# Substitutions in a nanobody against bacterial ferredoxin

Target, a bacterial ferredoxin: MPKLNFATSGKVLEVPENSNILRMSLRFDGELPNRCGGGVCGSCVCKIEEGTVDHIKVQERRKLGEEWLSKGYRLGCQAFINDEDVTISWNEEVTEEVKKRKLDHPKKKVTTTP

Starting nanobody, numbered sequentially along the chain: DVQLVESGGGLVQPGGSLRLSCAASGDISSFYVMGWYRQAPGKQRELVATIFDNGRILYADSVKGRFTISRDNAKNTVYLQMNSLRPEDTAVYYCNAVDTSYGILGETYWGQGTLVTVSS

This is the structural model for those sequences.
Amino acid sequence: MPKLNFATSGKVLEVPENSNILRMSLRFDGELPNRCGGGVCGSCVCKIEEGTVDHIKVQERRKLGEEWLSKGYRLGCQAFINDEDVTISWNEEVTEEVKKRKLDHPKKKVTTTP
Amino acid sequence: DVQLVESGGGLVQPGGSLRLSCAASGDISSFYVMGWYRQAPGKQRELVATIFDNGRILYADSVKGRFTISRDNAKNTVYLQMNSLRPEDTAVYYCNAVDTSYGILGETYWGQGTLVTVSS
Repeated sequence: MPKLNFATSGKVLEVPENSNILRMSLRFDGELPNRCGGGVCGSCVCKIEEGTVDHIKVQERRKLGEEWLSKGYRLGCQAFINDEDVTISWNEEVTEEVKKRKLDHPKKKVTTTP
Repeated sequence: DVQLVESGGGLVQPGGSLRLSCAASGDISSFYVMGWYRQAPGKQRELVATIFDNGRILYADSVKGRFTISRDNAKNTVYLQMNSLRPEDTAVYYCNAVDTSYGILGETYWGQGTLVTVSS
């Protein structure tokens, strides 16, 4: 099982593949900051310091933009572990900056109908 | 059972240097990660630097370029070289290690801390 290292809190978990970073933090008290869990507020922003996670989601492109995505930041509520070890870190200054950031484009009538 | 003992703290003037040591009572080559954290009075403990078993290193942004973490497996010791010290670096510094051999949640060890005071 891959390891998920919450470097900022000093905790390491063995997690199943395809585990969500924020869900694992909540379940095992990894201490990743969070609020909405839906990719809107930015509270769960973290930097992927080592390893890879799954693809970037629309919510992340809107909230983080190229500014933070290019530096390796993801939203913990939107990111899933693949099959390798992952290390994440976070800090209050970046989190507050991301929380204040306006979405790159406001949500408009982007409709997907089943 | 692993014990971590920090040393090297003290009083230093701004701009000065200190080197902290964390001696482990057991073989540190088995730890997935070791690191340094600090806690100033009235504040939460925060990450300073970590070093992984694969040699990768992380630094907090506030210390990047001024602090250097290193490890000597033969001596079972992790070091923190602190240069260009500032008053805001004043804190108790704790060594941390995580052994991931025991199950889903890694076994975490903390030292008792060493005080660093940066003051003129």

All structures and binding changes described here are computed predictions, not measurements.

## Y32N, R56S, T100R and L105W

This variant is a far poorer predicted binder, and the starting nanobody remains the working design. Originally, Y32 in CDR1 and T100 in CDR3 rest against target K3 and V12, R56 in CDR2 pairs with target E50, and L105 in CDR3 meets target L13. The variant cannot be placed reliably, so no single substitution can be blamed.

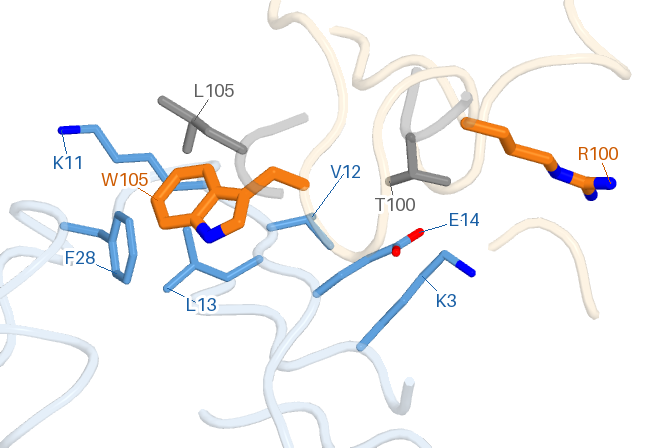
L105W and T100R overlaid on the earlier pose near target K3, V12, L13 and F28, with old side chains gray, new ones orange and target residues blue. Here and below, any dashes link polar atoms that lie close in one sampled model; the description keeps to bonds found in a majority of the models.

## Y32D, F52G, N54Q and R56M

The calculation strongly disfavors this set, which is dropped. It removes the aromatic rings that meet target K3 and V12 (Y32) and T87 (F52), along with R56's salt bridge; N54 has no lasting contact to lose. Those losses could explain why no convincing complex emerges.

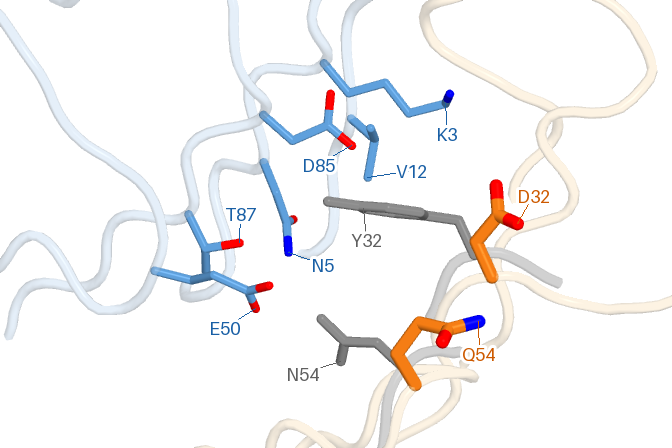
Y32D and N54Q overlaid on the earlier pose near target K3, V12, E50 and D85.

## L105M and T108N

Predicted affinity rises, and this CDR3 pair enters the working design. M105 keeps leucine's contact with target L13 and also reaches F28, as suits a flexible hydrophobic chain. Where T108 only grazes target G10, the N108 amide hydrogen-bonds to its backbone. Either change could carry the gain.

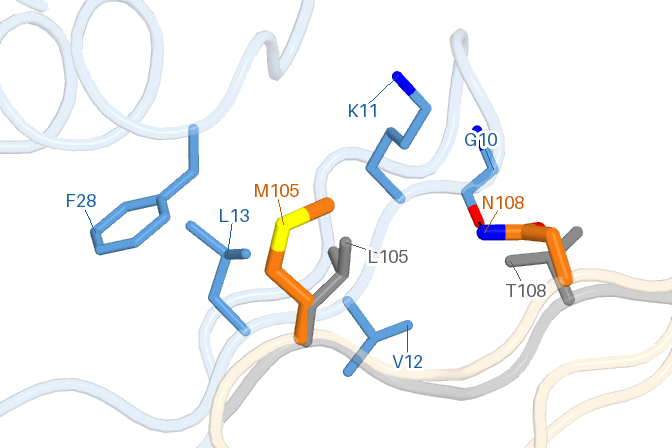
L105M and T108N with target G10, L13 and F28.

## Y32L, F52W, R56N and N108Y

Predicted affinity falls sharply, and the variant is discarded. In the working design, Y32 also hydrogen-bonds to target D85, which leucine cannot do. The variant further gives up R56's charge and N108's amide, and enlarges the ring beside target T87. Its pose is too uncertain to separate these effects.

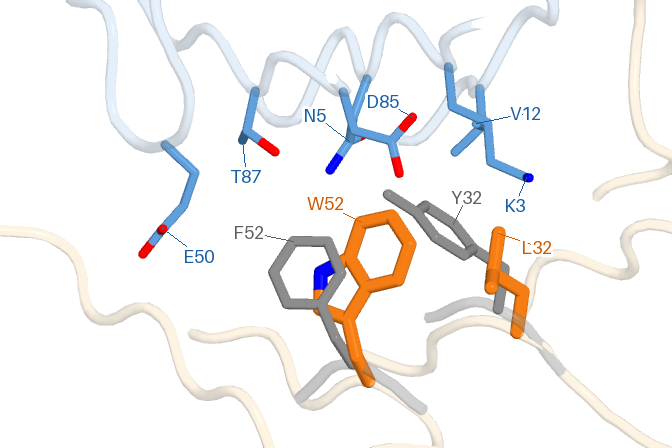
Y32L and F52W with target K3, V12, D85 and T87.

## R56Q

On its own, R56Q is expected to reduce affinity greatly, so arginine stays. R56 lies against target E50 and forms a salt bridge that neutral glutamine cannot reproduce. The variant has no dependable pose, suggesting that this charge pair helps anchor CDR2.

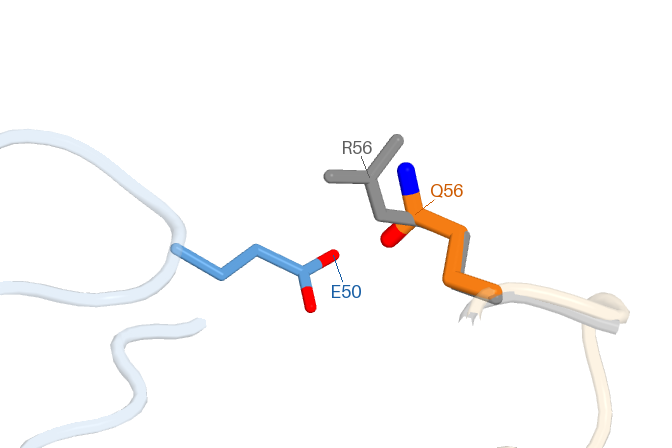
R56Q overlaid on the earlier pose beside target E50.

## N54R

Predicted affinity is essentially unchanged, and N54 is retained. Neither asparagine nor arginine holds a contact from this CDR2 position, so the added charge apparently finds no partner here.

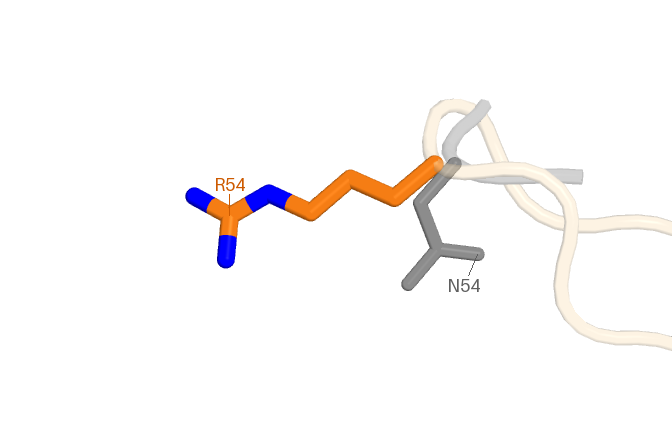
N54R, with no target residue close enough to draw.

## Y32P, F52Y, N96R and N108D

This combination is a much poorer predicted binder and is set aside. Proline removes Y32's ring and hydroxyl, and tyrosine adds a hydroxyl near target T87. In CDR3, charges replace N96, which skims target G10, and N108, which bonds to its backbone. Without a trustworthy pose, the cause remains open.

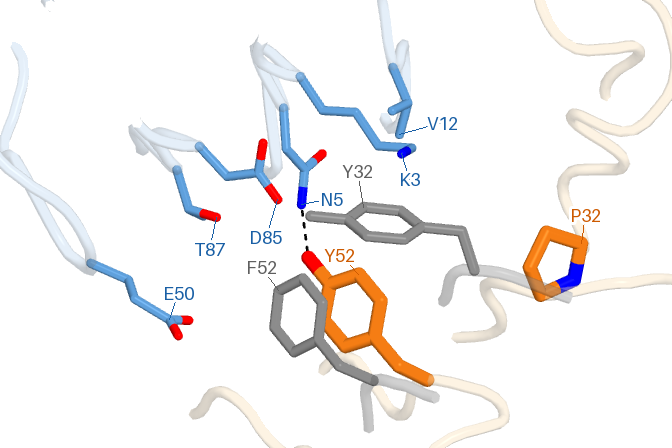
F52Y and Y32P with target K3, V12, D85 and T87.

## N54R and R56Q

The pair is disfavored by the calculation and is not kept. R56's salt bridge to target E50 disappears, and neither Q56 nor R54 settles against the target. Simply moving the arginine along the loop does not restore the pairing.

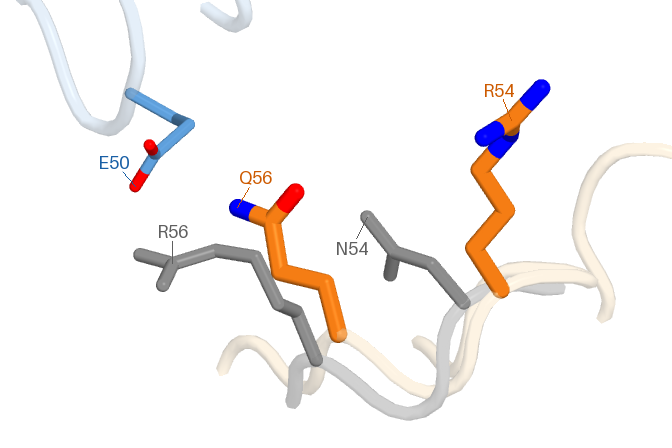
R56Q and N54R with target E50.

## N96F

Predicted affinity drops steeply, so N96 stays. Although the asparagine makes only glancing contact with target G10, phenylalanine leaves the complex without a reliable pose. A rigid, nonpolar ring may fit badly so near the target backbone.

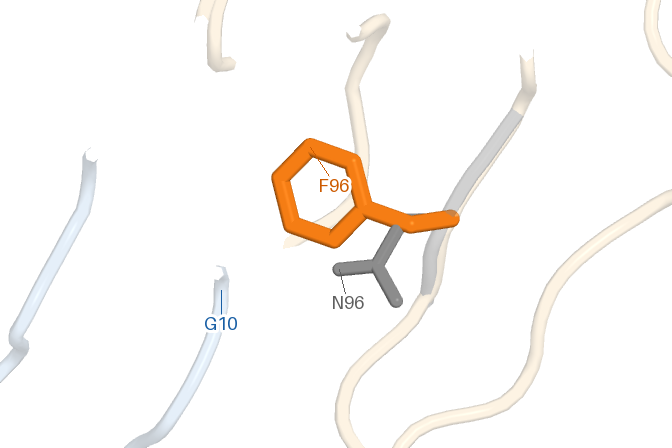
N96F overlaid on the earlier pose beside target G10.

## G103I

This CDR3 substitution is heavily disfavored by the calculation and is dropped. Glycine and isoleucine both only brush target E14, although the distant R56 loses its packing against target E50. The local contacts do not explain the penalty; perhaps the loop needs glycine's backbone freedom.

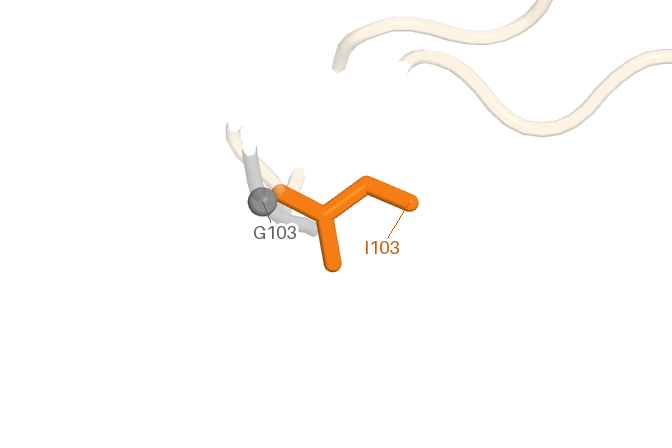
G103I, with no target residue close enough to draw.

## G106N

G106N is expected to reduce affinity severely, and glycine is retained. The G106 backbone hydrogen-bonds to that of target V12, whereas asparagine only grazes K11, V12 and L13. Binder I104 and N108 also lose their bonds to the backbone of target E14 and G10, respectively, and a new contact between binder L58 and target T87 does not compensate. The added side chain probably pries CDR3 off this strand.

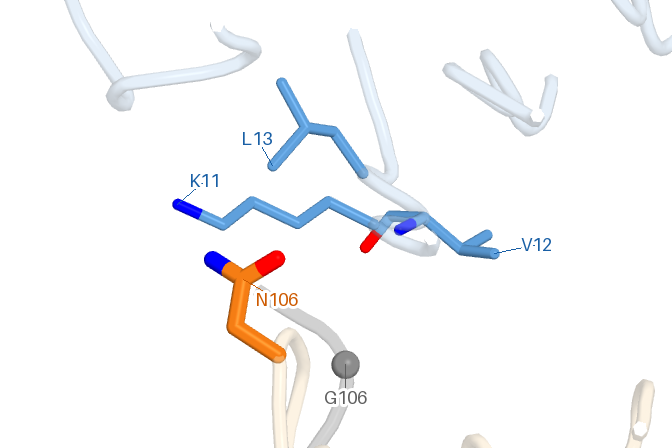
G106N with target K11, V12 and L13.

## F52L, N54R, R56Q and I57P

This CDR2 variant is a better predicted binder and becomes the working design. R54 now forms the salt bridge to target E50, with Q56 lying against the same glutamate. L52 trades phenylalanine's packing on target T87 for light contact with N5, E50 and T87, while position 57 stays off the interface.

Since N54R with R56Q is disfavored by itself, the difference lies in F52L, I57P or both. A smaller side chain or a stiffer loop may let R54 reach its partner.

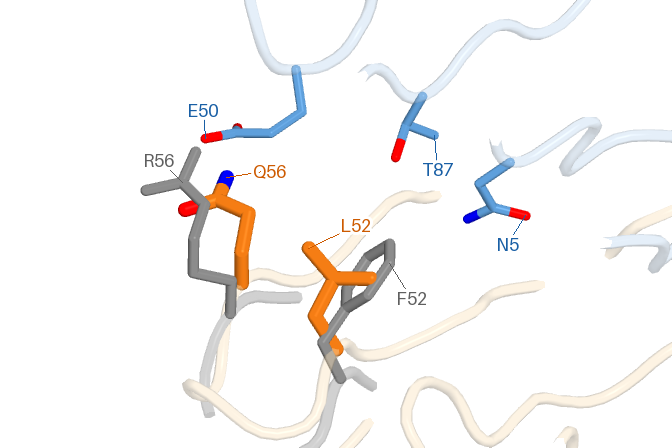
F52L and R56Q with target N5, E50 and T87.

## V98I

The calculation shows no real preference, so the working design keeps V98 in CDR3. Valine contacts target V12, and isoleucine extends to G10 and K11 as well. That broader contact brings no evident predicted benefit.

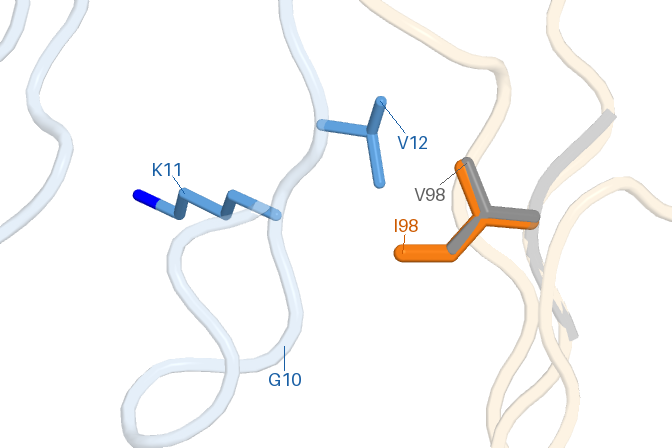
V98I with target G10, K11 and V12.

## T100R and N108T

Predicted affinity falls a long way, and neither substitution is kept. T100 sits against target K3 and V12, but arginine brings a positive charge close to that lysine, a likely repulsion. T108 gives up the hydrogen bond to target G10. Binder Y32 also loses its bond to target D85, and M105 its contact with target F28. The two substitutions may share the cost.

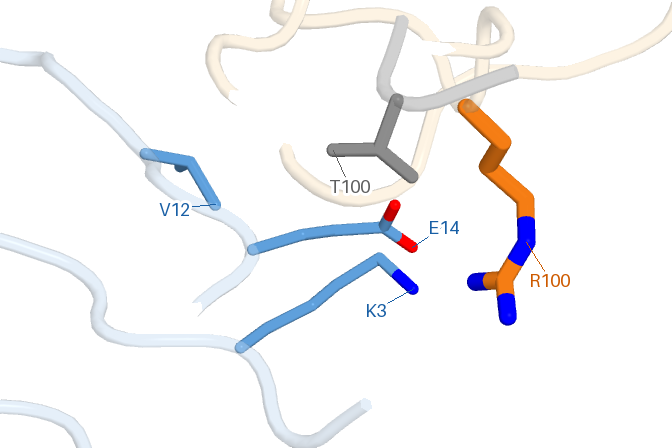
T100R with target K3, V12 and E14.

## Y32I, V33S, N96P and I104V

The calculation strongly disfavors this variant, leaving the working design unchanged. It removes Y32's ring, alters V33 at the fringe of target N5 and V12, puts proline near target G10, and shortens I104, which meets target F28. No credible pose remains to show which matters most.

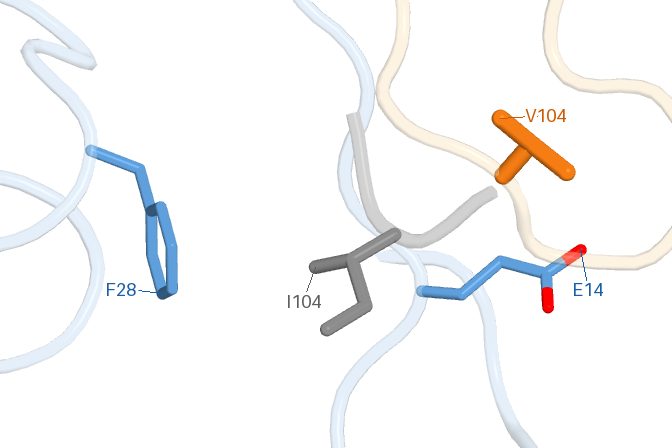
I104V overlaid on the earlier pose near target E14 and F28.

## V98Y

V98Y is expected to enhance affinity and joins the working design. Valine meets only target V12, while tyrosine spans K3, V12 and E14 and hydrogen-bonds to E14. Since isoleucine makes no difference here, the ring's reach and polar tip probably matter more than added bulk alone.

The surrounding contacts shift too. Binder N96 gains a hydrogen bond to the target G10 backbone, L52 settles against target E50, and Y32 exchanges its bond to target D85 for packing. Binder T100 leaves target K3, and binder K64 no longer sits near the like charge of target K47.

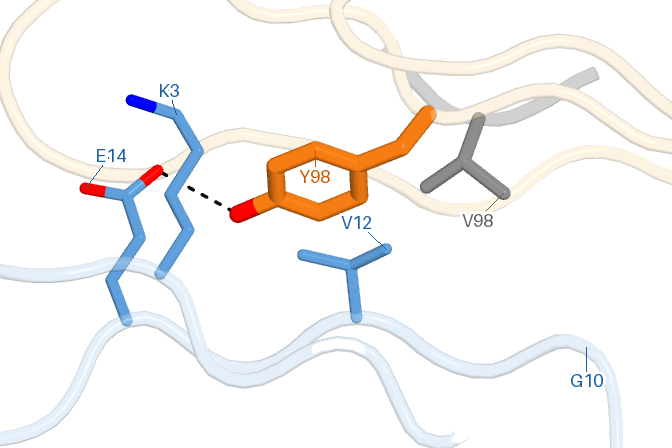
V98Y with target K3, G10, V12 and E14.

## The final design

The best design carries F52L, N54R, R56Q, I57P, V98Y, L105M and T108N. It is a far better predicted binder than the start, with a confidently modelled interface.

Final sequence: DVQLVESGGGLVQPGGSLRLSCAASGDISSFYVMGWYRQAPGKQRELVATILDRGQPLYADSVKGRFTISRDNAKNTVYLQMNSLRPEDTAVYYCNAYDTSYGIMGENYWGQGTLVTVSS

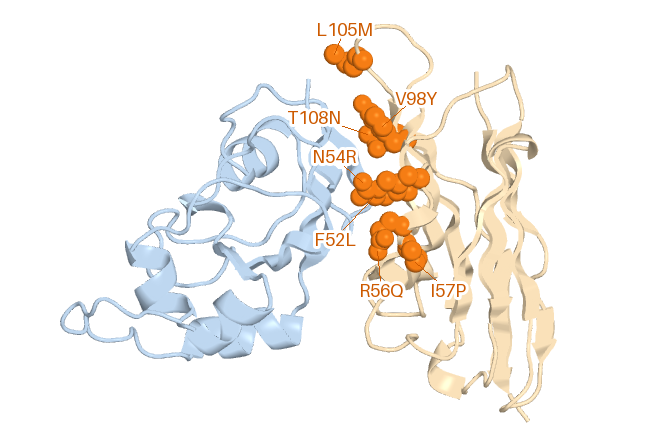
The final complex, with the target pale blue, the binder pale orange and side chains that differ from the start as orange spheres.

## What this target wants from a binder

The predictions favor close contact with the target stretch from A7 to E14, with polar groups available to its backbone. In the final model, binder Y37 hydrogen-bonds to A7, N96 to G10, N108 to V12 and the G106 backbone to E14. Framework L47 and W110 rest against target T8 and G10.

Tyrosines suit the surface around target K3 and V12. Y98 is supported by a single substitution, whereas Y32 was only ever replaced alongside other residues. Methionine at binder position 105 is favored together with N108, though it is not among the final model's main contacts.

At target E50, the predictions favor an arginine that can actually reach it: R56 in the original loop, or R54 accompanied by L52, Q56 and P57. They disfavor leaving E50 unpaired, replacing the binder's glycines at 103 and 106 with the larger residues tried, putting phenylalanine at 96 and, probably, bringing positive charge close to target K3.